# Substitutions in a minibinder against Pseudomonas immunity protein 10

The target is immunity protein 10 from Pseudomonas, and the sequence used may represent one domain of it. The binding site consists mostly of β-strands, with contributions from loops and a helix, and mixes hydrophobic side chains with polar and acidic ones.

Target sequence: MQLTSALIFANPADDEEDNLATLGSNSTKGELFIMSRYPDENEIDLLLDEEGDTLRDIKVTLGATRLLIETAPGATDLFGGDDVLEISLENALGDLDEVEQALKVILKDIGTFVSER

The binder has 65 residues and meets this site with two helices.

Starting sequence: VEELIMQLEGFEEFKSNIESVIKKYASKKSKSKKDKARLEVLKIVLAIAKNKYDRIAEELEAALQ

Folding the sequences together gives this model.
């Protein structure tokens, strides 16, 4: 599945109340993608528009022009039968340093973060 | 200045999309435990987005002085 992001935003969690590490994207077509985790929990929540799933052991690759989210085969139905969601960042508004920090928190101990930046 | 205006418009659309999804989850007559947890997450994400919007709006106001 492929999306073209118009805006990407992130919030690396700290020790505040709710303490929710968050990555959010709104596509050029109005498609909403949210990835989040309470850092002391062992699951990542994914939302694509109105459909959600809770996963572990995902791999996320952040490049200068794209974000890749890879799952084990058949781990989720969110990506239209694919095991990969690609989000183009070429024209996206956002702070990729903040995105990287949030992803490190989201994936800590339960997934894999790769930076191609 | 133009970049700040574009960011505000982007965050406004993002907030509007989250609000639409919150409405759909909140309107369910029977909510599972997962539905309730996701509704809480959505509310927190919306609050974060509103805070970022407000900070950008303050930057724009300062830039226009």
């Amino acid at each position: 599945m492929q999306l073209t992001s118009a805006l990407i935003f992130a919030n690396p969690a700290d020790d505040e109340e709710d303490n929710l590490a968050t990555l959010g994207s709104n596509s050029t077509k109005g498609e909403l993608f949210i990835m989040s985790r309470y850092p002391d929990e062992n699951e990542i929540d994914l939302l694509l528009d109105e459909e959600g799933d809770t996963l572990r052991d995902i791999k996320v690759t952040l490049g200068a022009t794209r974000l890749l989210i890879e799952t084990a085969p058949g781990a989720t139905d969110l990506f239209g039968g694919d095991d990969v969601l690609e989000i183009s960042l070429e024209n996206a508004l956002g702070d990729l340093d903040e995105v990287e920090q949030a992803l490190k928190v989201i994936l800590k101990d339960i997934g894999t973060f790769v930076s191609e930046r | 200045v133009e970049e700040l205006i574009m960011q505000l418009e982007g965050f406004e659309e993002f907030k509007s999309n989250i609000e639409s999804v919150i409405k759909k989850y909140a309107s369910k007559k029977s909510k599972s435990k997962k539905d309730k947890a996701r509704l809480e997450v959505l509310k927190i994400v919306l609050a974060i987005a509103k805070n970022k919007y407000d900070r950008i709006a303050e930057e724009l106001e300062a830039a226009l002085q």

All structures, and all gains, losses and ties in binding, are computed rather than measured. Each candidate is made from and compared with the template, the best design up to that point. Substitutions are always in the binder, and target residues are labelled as such.

## Glu40 to Asp and Leu42 to Phe

Changing Glu40 to Asp and Leu42 to Phe in helix 2 leaves predicted binding about the same. Asp40 no longer sits near the like charge of target Asp18, and Phe42 rests against target Leu47 as leucine does. Binder Arg38 loses its salt bridge to target Asp45, which may offset any relief from repulsion. The starting design remains the template.

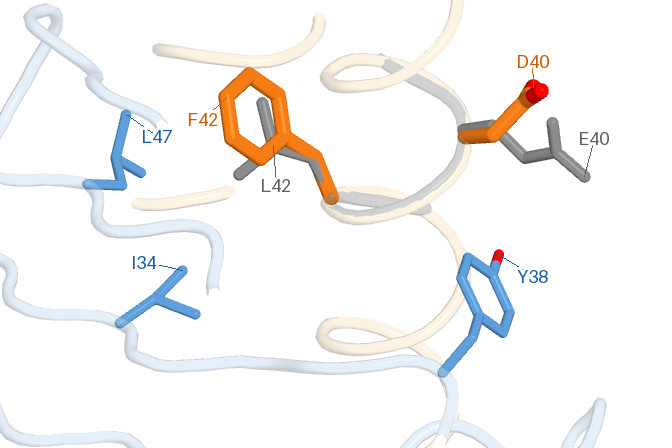
Leu42 to Phe and Glu40 to Asp, with old side chains in gray, new ones in orange, and target Ile34, Tyr38 and Leu47 in blue. Only one of the repeated predictions is pictured each time, with dashes for its possible hydrogen bonds; the text counts only contacts that most of the models share.

## Gln7 to Met

Gln7 to Met, in helix 1, is predicted to strengthen binding. Glutamine only grazes target Leu7 and Leu93, whereas methionine settles against Leu93, plausibly because a flexible nonpolar chain suits this hydrophobic patch. Binder Phe14 and Ile18 also gain contact with target Ile34. This candidate becomes the template.

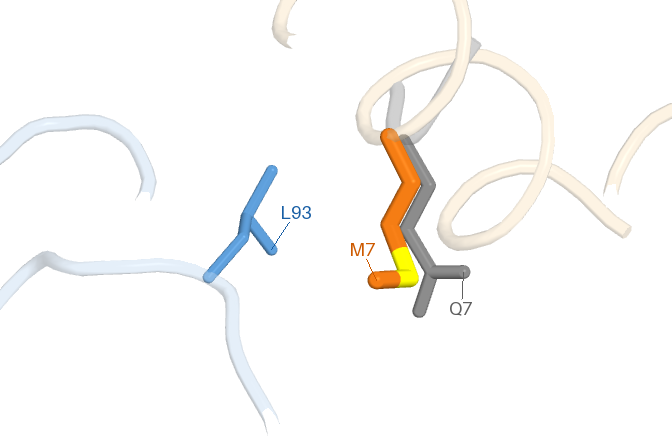
Gln7 to Met beside target Leu93.

## Tyr25 to Glu and Ile48 to Thr

The candidate combining Tyr25 to Glu and Ile48 to Thr underperforms in silico and is set aside. In helix 1, Glu25 loses the tyrosine's hydrogen bond to the backbone of target Glu50 and brings negative charge toward an acidic loop. In helix 2, the smaller Thr48 keeps contact with target Phe9 but not Asn11. Either loss could contribute.

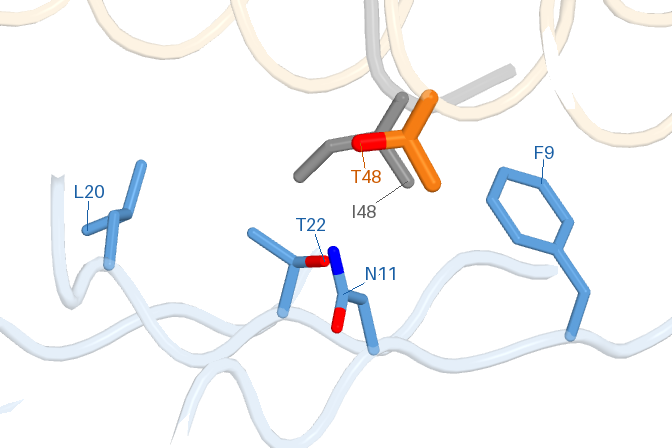
Ile48 to Thr with target Phe9, Asn11, Leu20 and Thr22.

## Glu3 to Met and Val41 to Leu

Glu3 to Met with Val41 to Leu makes little difference to predicted binding, so the template stands. Binder position 3 only skims target Leu93 with either side chain. In helix 2, Leu41 adds target Leu20 and Asp45 to valine's contact with Tyr38, but the wider reach brings no evident benefit.

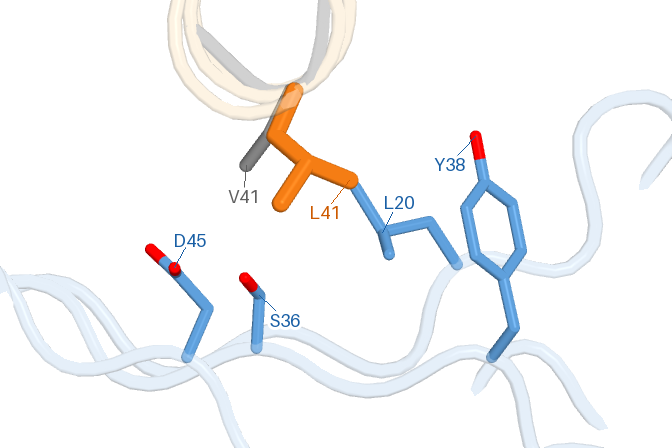
Val41 to Leu among target Leu20, Ser36, Tyr38 and Asp45.

## Arg38 to Ile and Ala49 to Leu

With Arg38 to Ile and Ala49 to Leu in helix 2, the design is predicted to bind worse. Isoleucine cannot form arginine's salt bridge to target Asp45 and scarcely reaches target Gly52. Leu49 gains packing against target Phe9, and binder Lys34 engages target Gly52 and Asp53, but these additions apparently do not compensate. Neither substitution is kept.

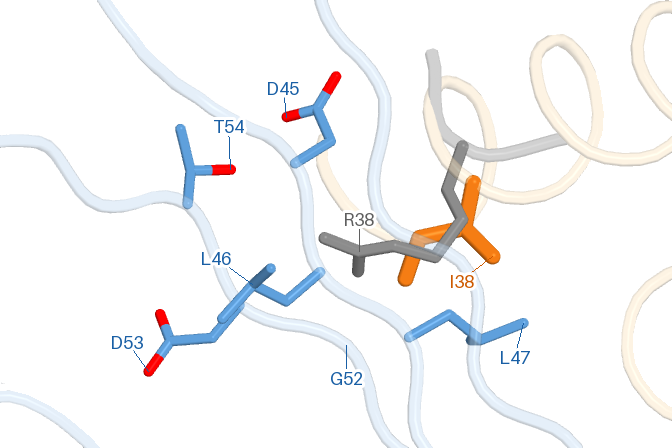
Arg38 to Ile near target Asp45, Leu47, Gly52 and Asp53.

## Tyr25 to Arg and Lys52 to Gln

Together, Tyr25 to Arg and Lys52 to Gln are predicted to weaken binding greatly, and both are dropped. Arg25 preserves the hydrogen bond to the backbone of target Glu50. Gln52, in helix 2, still lies against target Phe9 but loses lysine's salt bridge to target Glu98 and hydrogen bond to the target Ala10 backbone. This suggests position 52 as the main cause, although binder Phe14 and Ile18 also lose some packing.

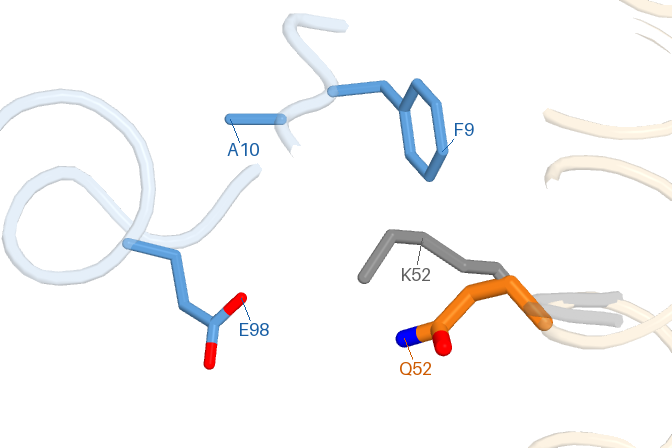
Lys52 to Gln with target Phe9, Ala10 and Glu98.

## Glu13 to Gln

Glu13 to Gln performs on a par with the template in silico and is not adopted. This helix 1 position is peripheral: glutamate brushes target Asn26 and Gly30, and glutamine only Asn26. Its charge therefore seems to matter little.

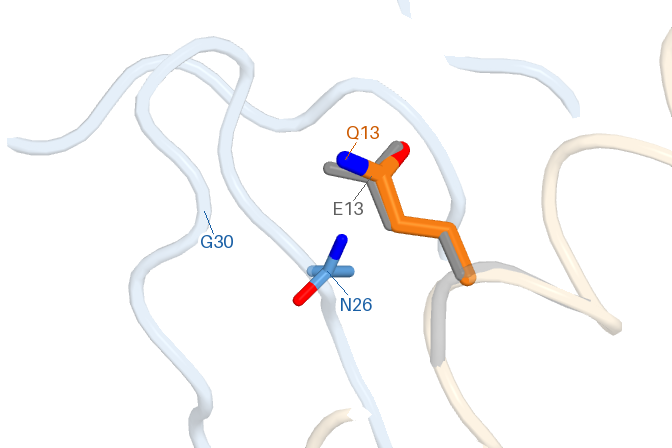
Glu13 to Gln near target Asn26 and Gly30.

## Asn17 to Lys and Lys52 to Ala

The pairing of Asn17 to Lys with Lys52 to Ala underperforms by a wide margin in silico. In helix 1, Lys17 gives up a hydrogen bond to target Asn26, keeps one to the Gly30 backbone, and gains packing and a salt bridge to target Asp49. Ala52 loses all of lysine's contacts with target Phe9, Ala10 and Glu98. A second large decline involving position 52 implicates it further, without isolating it. The template is unchanged.

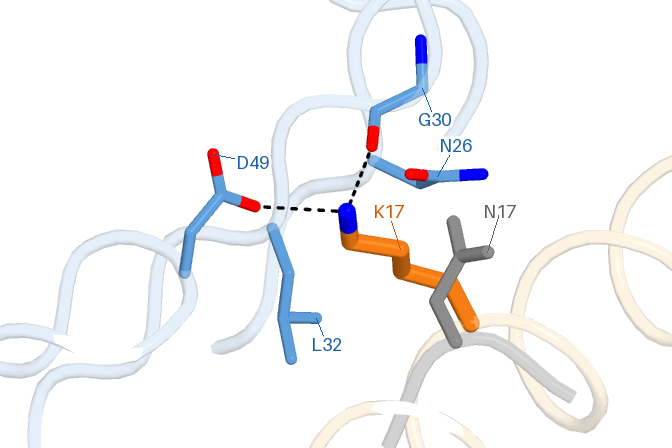
Asn17 to Lys with target Asn26, Gly30, Leu32 and Asp49.

## Ile44 to Asp

Predicted binding is essentially unaffected by Ile44 to Asp in helix 2. Isoleucine lies against target Asp18, Leu20 and Tyr38, while aspartate retains the Leu20 contact and hydrogen-bonds to Tyr38. The polar bond may balance the lost packing among these loop residues. The template keeps Ile44.

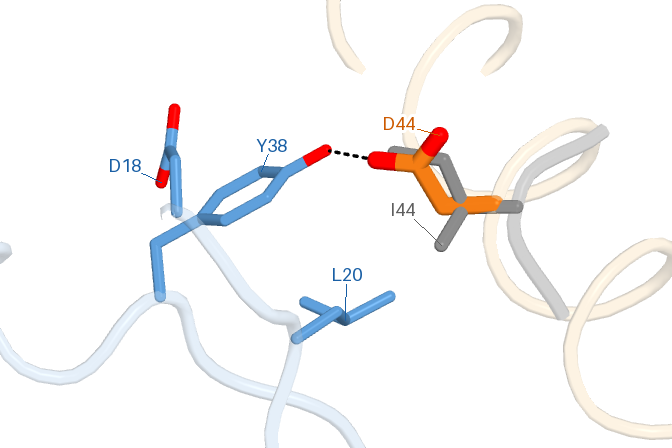
Ile44 to Asp beside target Asp18, Leu20 and Tyr38.

## Gly10 to Ile and Glu13 to Lys

Gly10 to Ile and Glu13 to Lys, both in helix 1, are jointly predicted to weaken binding and are not retained. Ile10 reaches target Leu7 and Leu93, where glycine makes almost no contact, and Lys13 stays peripheral. Binder Phe11 and Phe14 gain contacts on the same leucine patch, but the former loses target Phe9 and the latter target Gly24 and Ser25. The added bulk may shift the helix on the strands.

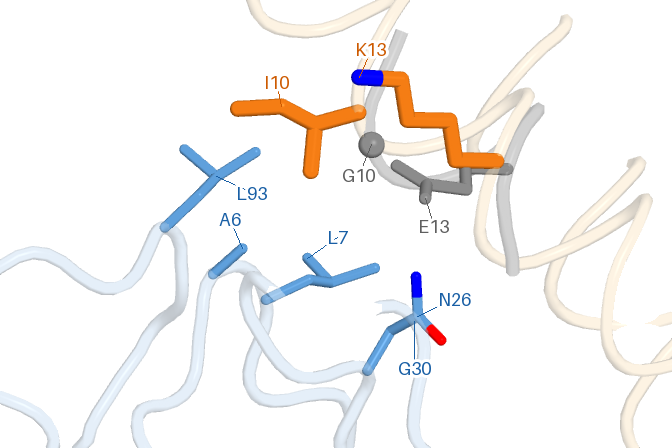
Gly10 to Ile and Glu13 to Lys with target Leu7, Asn26, Gly30 and Leu93.

## Glu3 to Asp and Lys52 to Arg

A candidate carrying Glu3 to Asp and Lys52 to Arg is predicted to bind about as well as the template, which stays in place. Asp3 loses only a marginal contact with target Leu93. Arg52 reproduces lysine's packing on target Phe9, hydrogen bond to the Ala10 backbone and salt bridge to Glu98, suggesting that either long, positive side chain serves here.

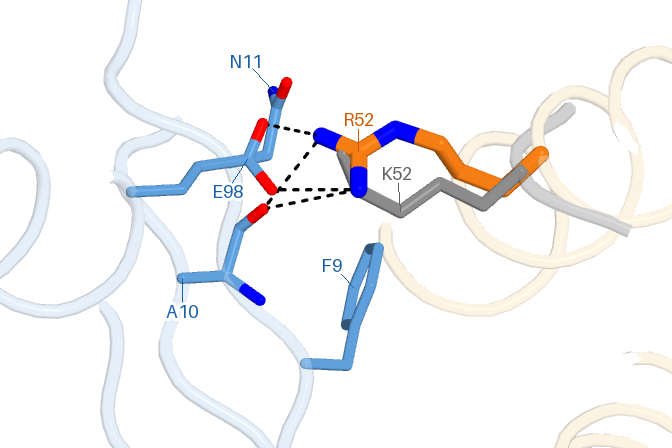
Lys52 to Arg with target Phe9, Ala10, Asn11 and Glu98.

## Glu13 to Asp and Arg38 to Lys

Combining Glu13 to Asp with Arg38 to Lys yields a design predicted to bind worse, and it is discarded. Asp13 remains at the fringe of the site. Lys38 keeps the salt bridge to target Asp45 and adds hydrogen bonds to the backbone of target Leu46 and Asp53. These local contacts do not explain the decline, though binder Phe14 and Ile18 both lose touch with target Ile34.

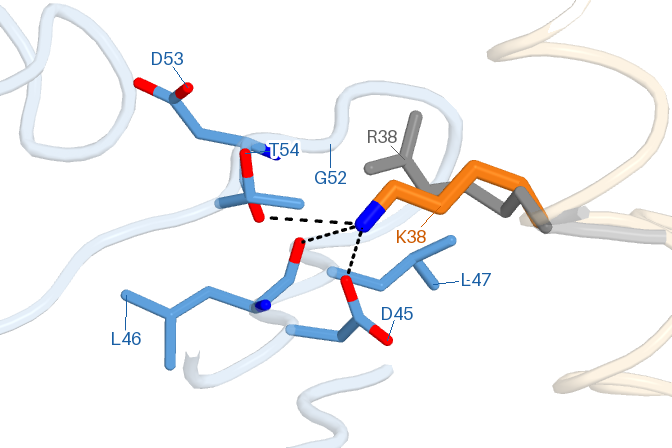
Arg38 to Lys near target Asp45, Leu46, Gly52 and Asp53.

## Phe14 to Asp and Ile44 to Ala

Phe14 to Asp with Ile44 to Ala is predicted to weaken binding severely and is not carried forward. From helix 1, the phenylalanine ring covers target Phe9, Gly24, Ser25, Asn26, Leu32 and Ile34, whereas aspartate meets only target Leu7 and places a charge by a largely nonpolar surface. Ala44 also forfeits isoleucine's loop contacts. Since position 44 tolerates aspartate, losing the ring is probably the greater cost.

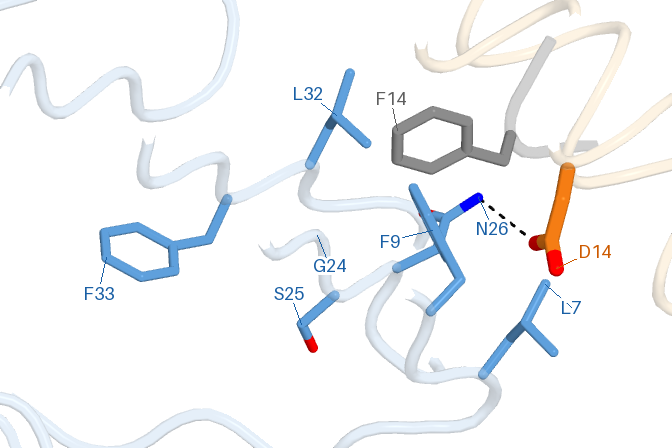
Phe14 to Asp among target Leu7, Phe9, Gly24, Ser25, Asn26 and Leu32.

## Met6 to Arg

Met6 to Arg, in helix 1, is neutral in silico. In this template methionine makes only glancing contact with target Leu93, as does arginine, so there appears to be little to gain or lose. Met6 stays.

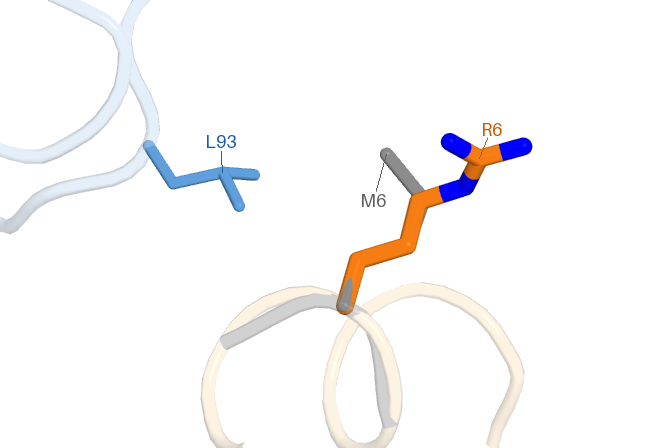
Met6 to Arg near target Leu93.

## Val41 to Met and Ile48 to Gln

With Val41 to Met and Ile48 to Gln, the candidate outperforms the template in silico and replaces it. Gln48 preserves the packing against target Phe9 and Asn11, while its amide adds hydrogen bonds to target Thr22 and the Leu20 backbone. Met41 extends beyond target Tyr38 to Leu20 and Asp45. Leucine makes the same contacts from position 41 in an earlier, neutral candidate, which hints at a role for the new hydrogen bonds, but neither substitution is tested alone.

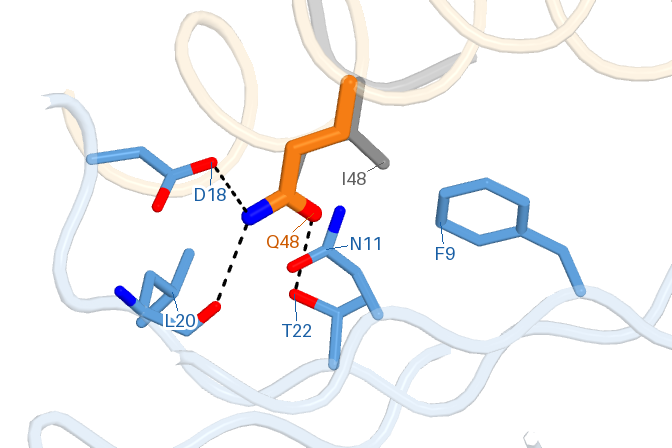
Ile48 to Gln with target Phe9, Asn11, Leu20 and Thr22.

## Asn17 to Thr and Met41 to His

Asn17 to Thr plus Met41 to His leaves predicted binding roughly level, and neither is adopted. Thr17 stays against target Leu32 but loses the hydrogen bonds to target Asn26 and Gly30. His41 keeps target Leu20 and exchanges Tyr38 and Asp45 for packing and a hydrogen bond at target Ser36. The gains and losses may cancel.

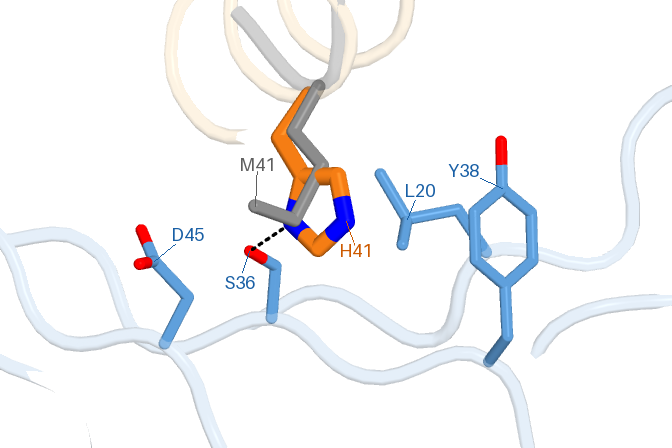
Met41 to His among target Leu20, Ser36, Tyr38 and Asp45.

## Phe11 to Leu and Lys24 to Phe

Changing Phe11 to Leu and Lys24 to Phe in helix 1 gives a design predicted to bind better, which becomes the template. Leu11 keeps target Leu7 but releases Phe9, and Phe24 lies against target Glu50 without lysine's salt bridge. These losses do not explain the gain. The helices may seat more favorably, since binder Met7, Val21 and Arg38 newly contact target Leu7, Asp49 and Leu47, respectively, although binder Met41 loses target Tyr38 and Asp45.

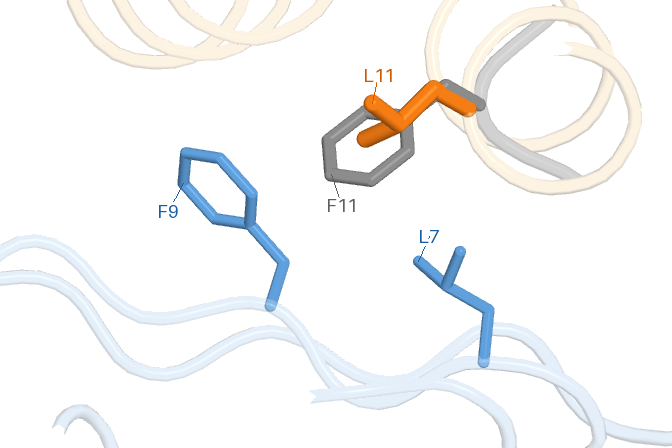
Phe11 to Leu beside target Leu7 and Phe9.

## The final design and what the target favors

The best design carries Gln7 to Met, Phe11 to Leu, Lys24 to Phe, Val41 to Met and Ile48 to Gln. It is predicted to bind far better than the start, and its interface is modelled with confidence.

Final sequence: VEELIMMLEGLEEFKSNIESVIKFYASKKSKSKKDKARLEMLKIVLAQAKNKYDRIAEELEAALQ

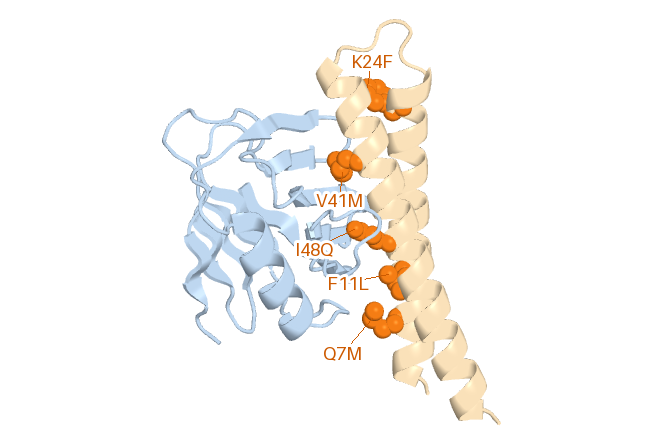
The final complex, with the target in pale blue, the binder in pale orange and side chains that differ from the start as orange spheres.

On helix 1, the predictions favor a mostly hydrophobic face. Binder Phe14 spreads over the strands around target Phe9 and Leu32, while binder Met7 and Leu11 cover the patch formed by target Leu7 and Leu93. Binder Phe24 and Tyr25 lie against target Glu50, with the tyrosine hydrogen-bonding to its backbone. Of the retained substitutions, only Met7 shows its benefit alone.

On helix 2, they favor long side chains that combine packing with polar bonds: Arg38 for target Asp45, Gln48 for target Thr22 and the Leu20 backbone, and lysine or arginine at position 52 for target Phe9 and Glu98. Binder Met41, Leu42 and Val45 supply nonpolar packing between them. Binder positions 3 and 6 tolerate the changes tried, as does position 13 with glutamine and position 44 with aspartate.

Judging from paired substitutions, the predictions argue most strongly against an acid in place of Phe14 and a neutral residue at position 52. They also disfavor replacing Arg38, even with lysine, adding bulk at Gly10, and combining glutamate at position 25 with threonine at position 48. Extra local contacts are not enough in these models, particularly when existing packing on the target's strands is lost.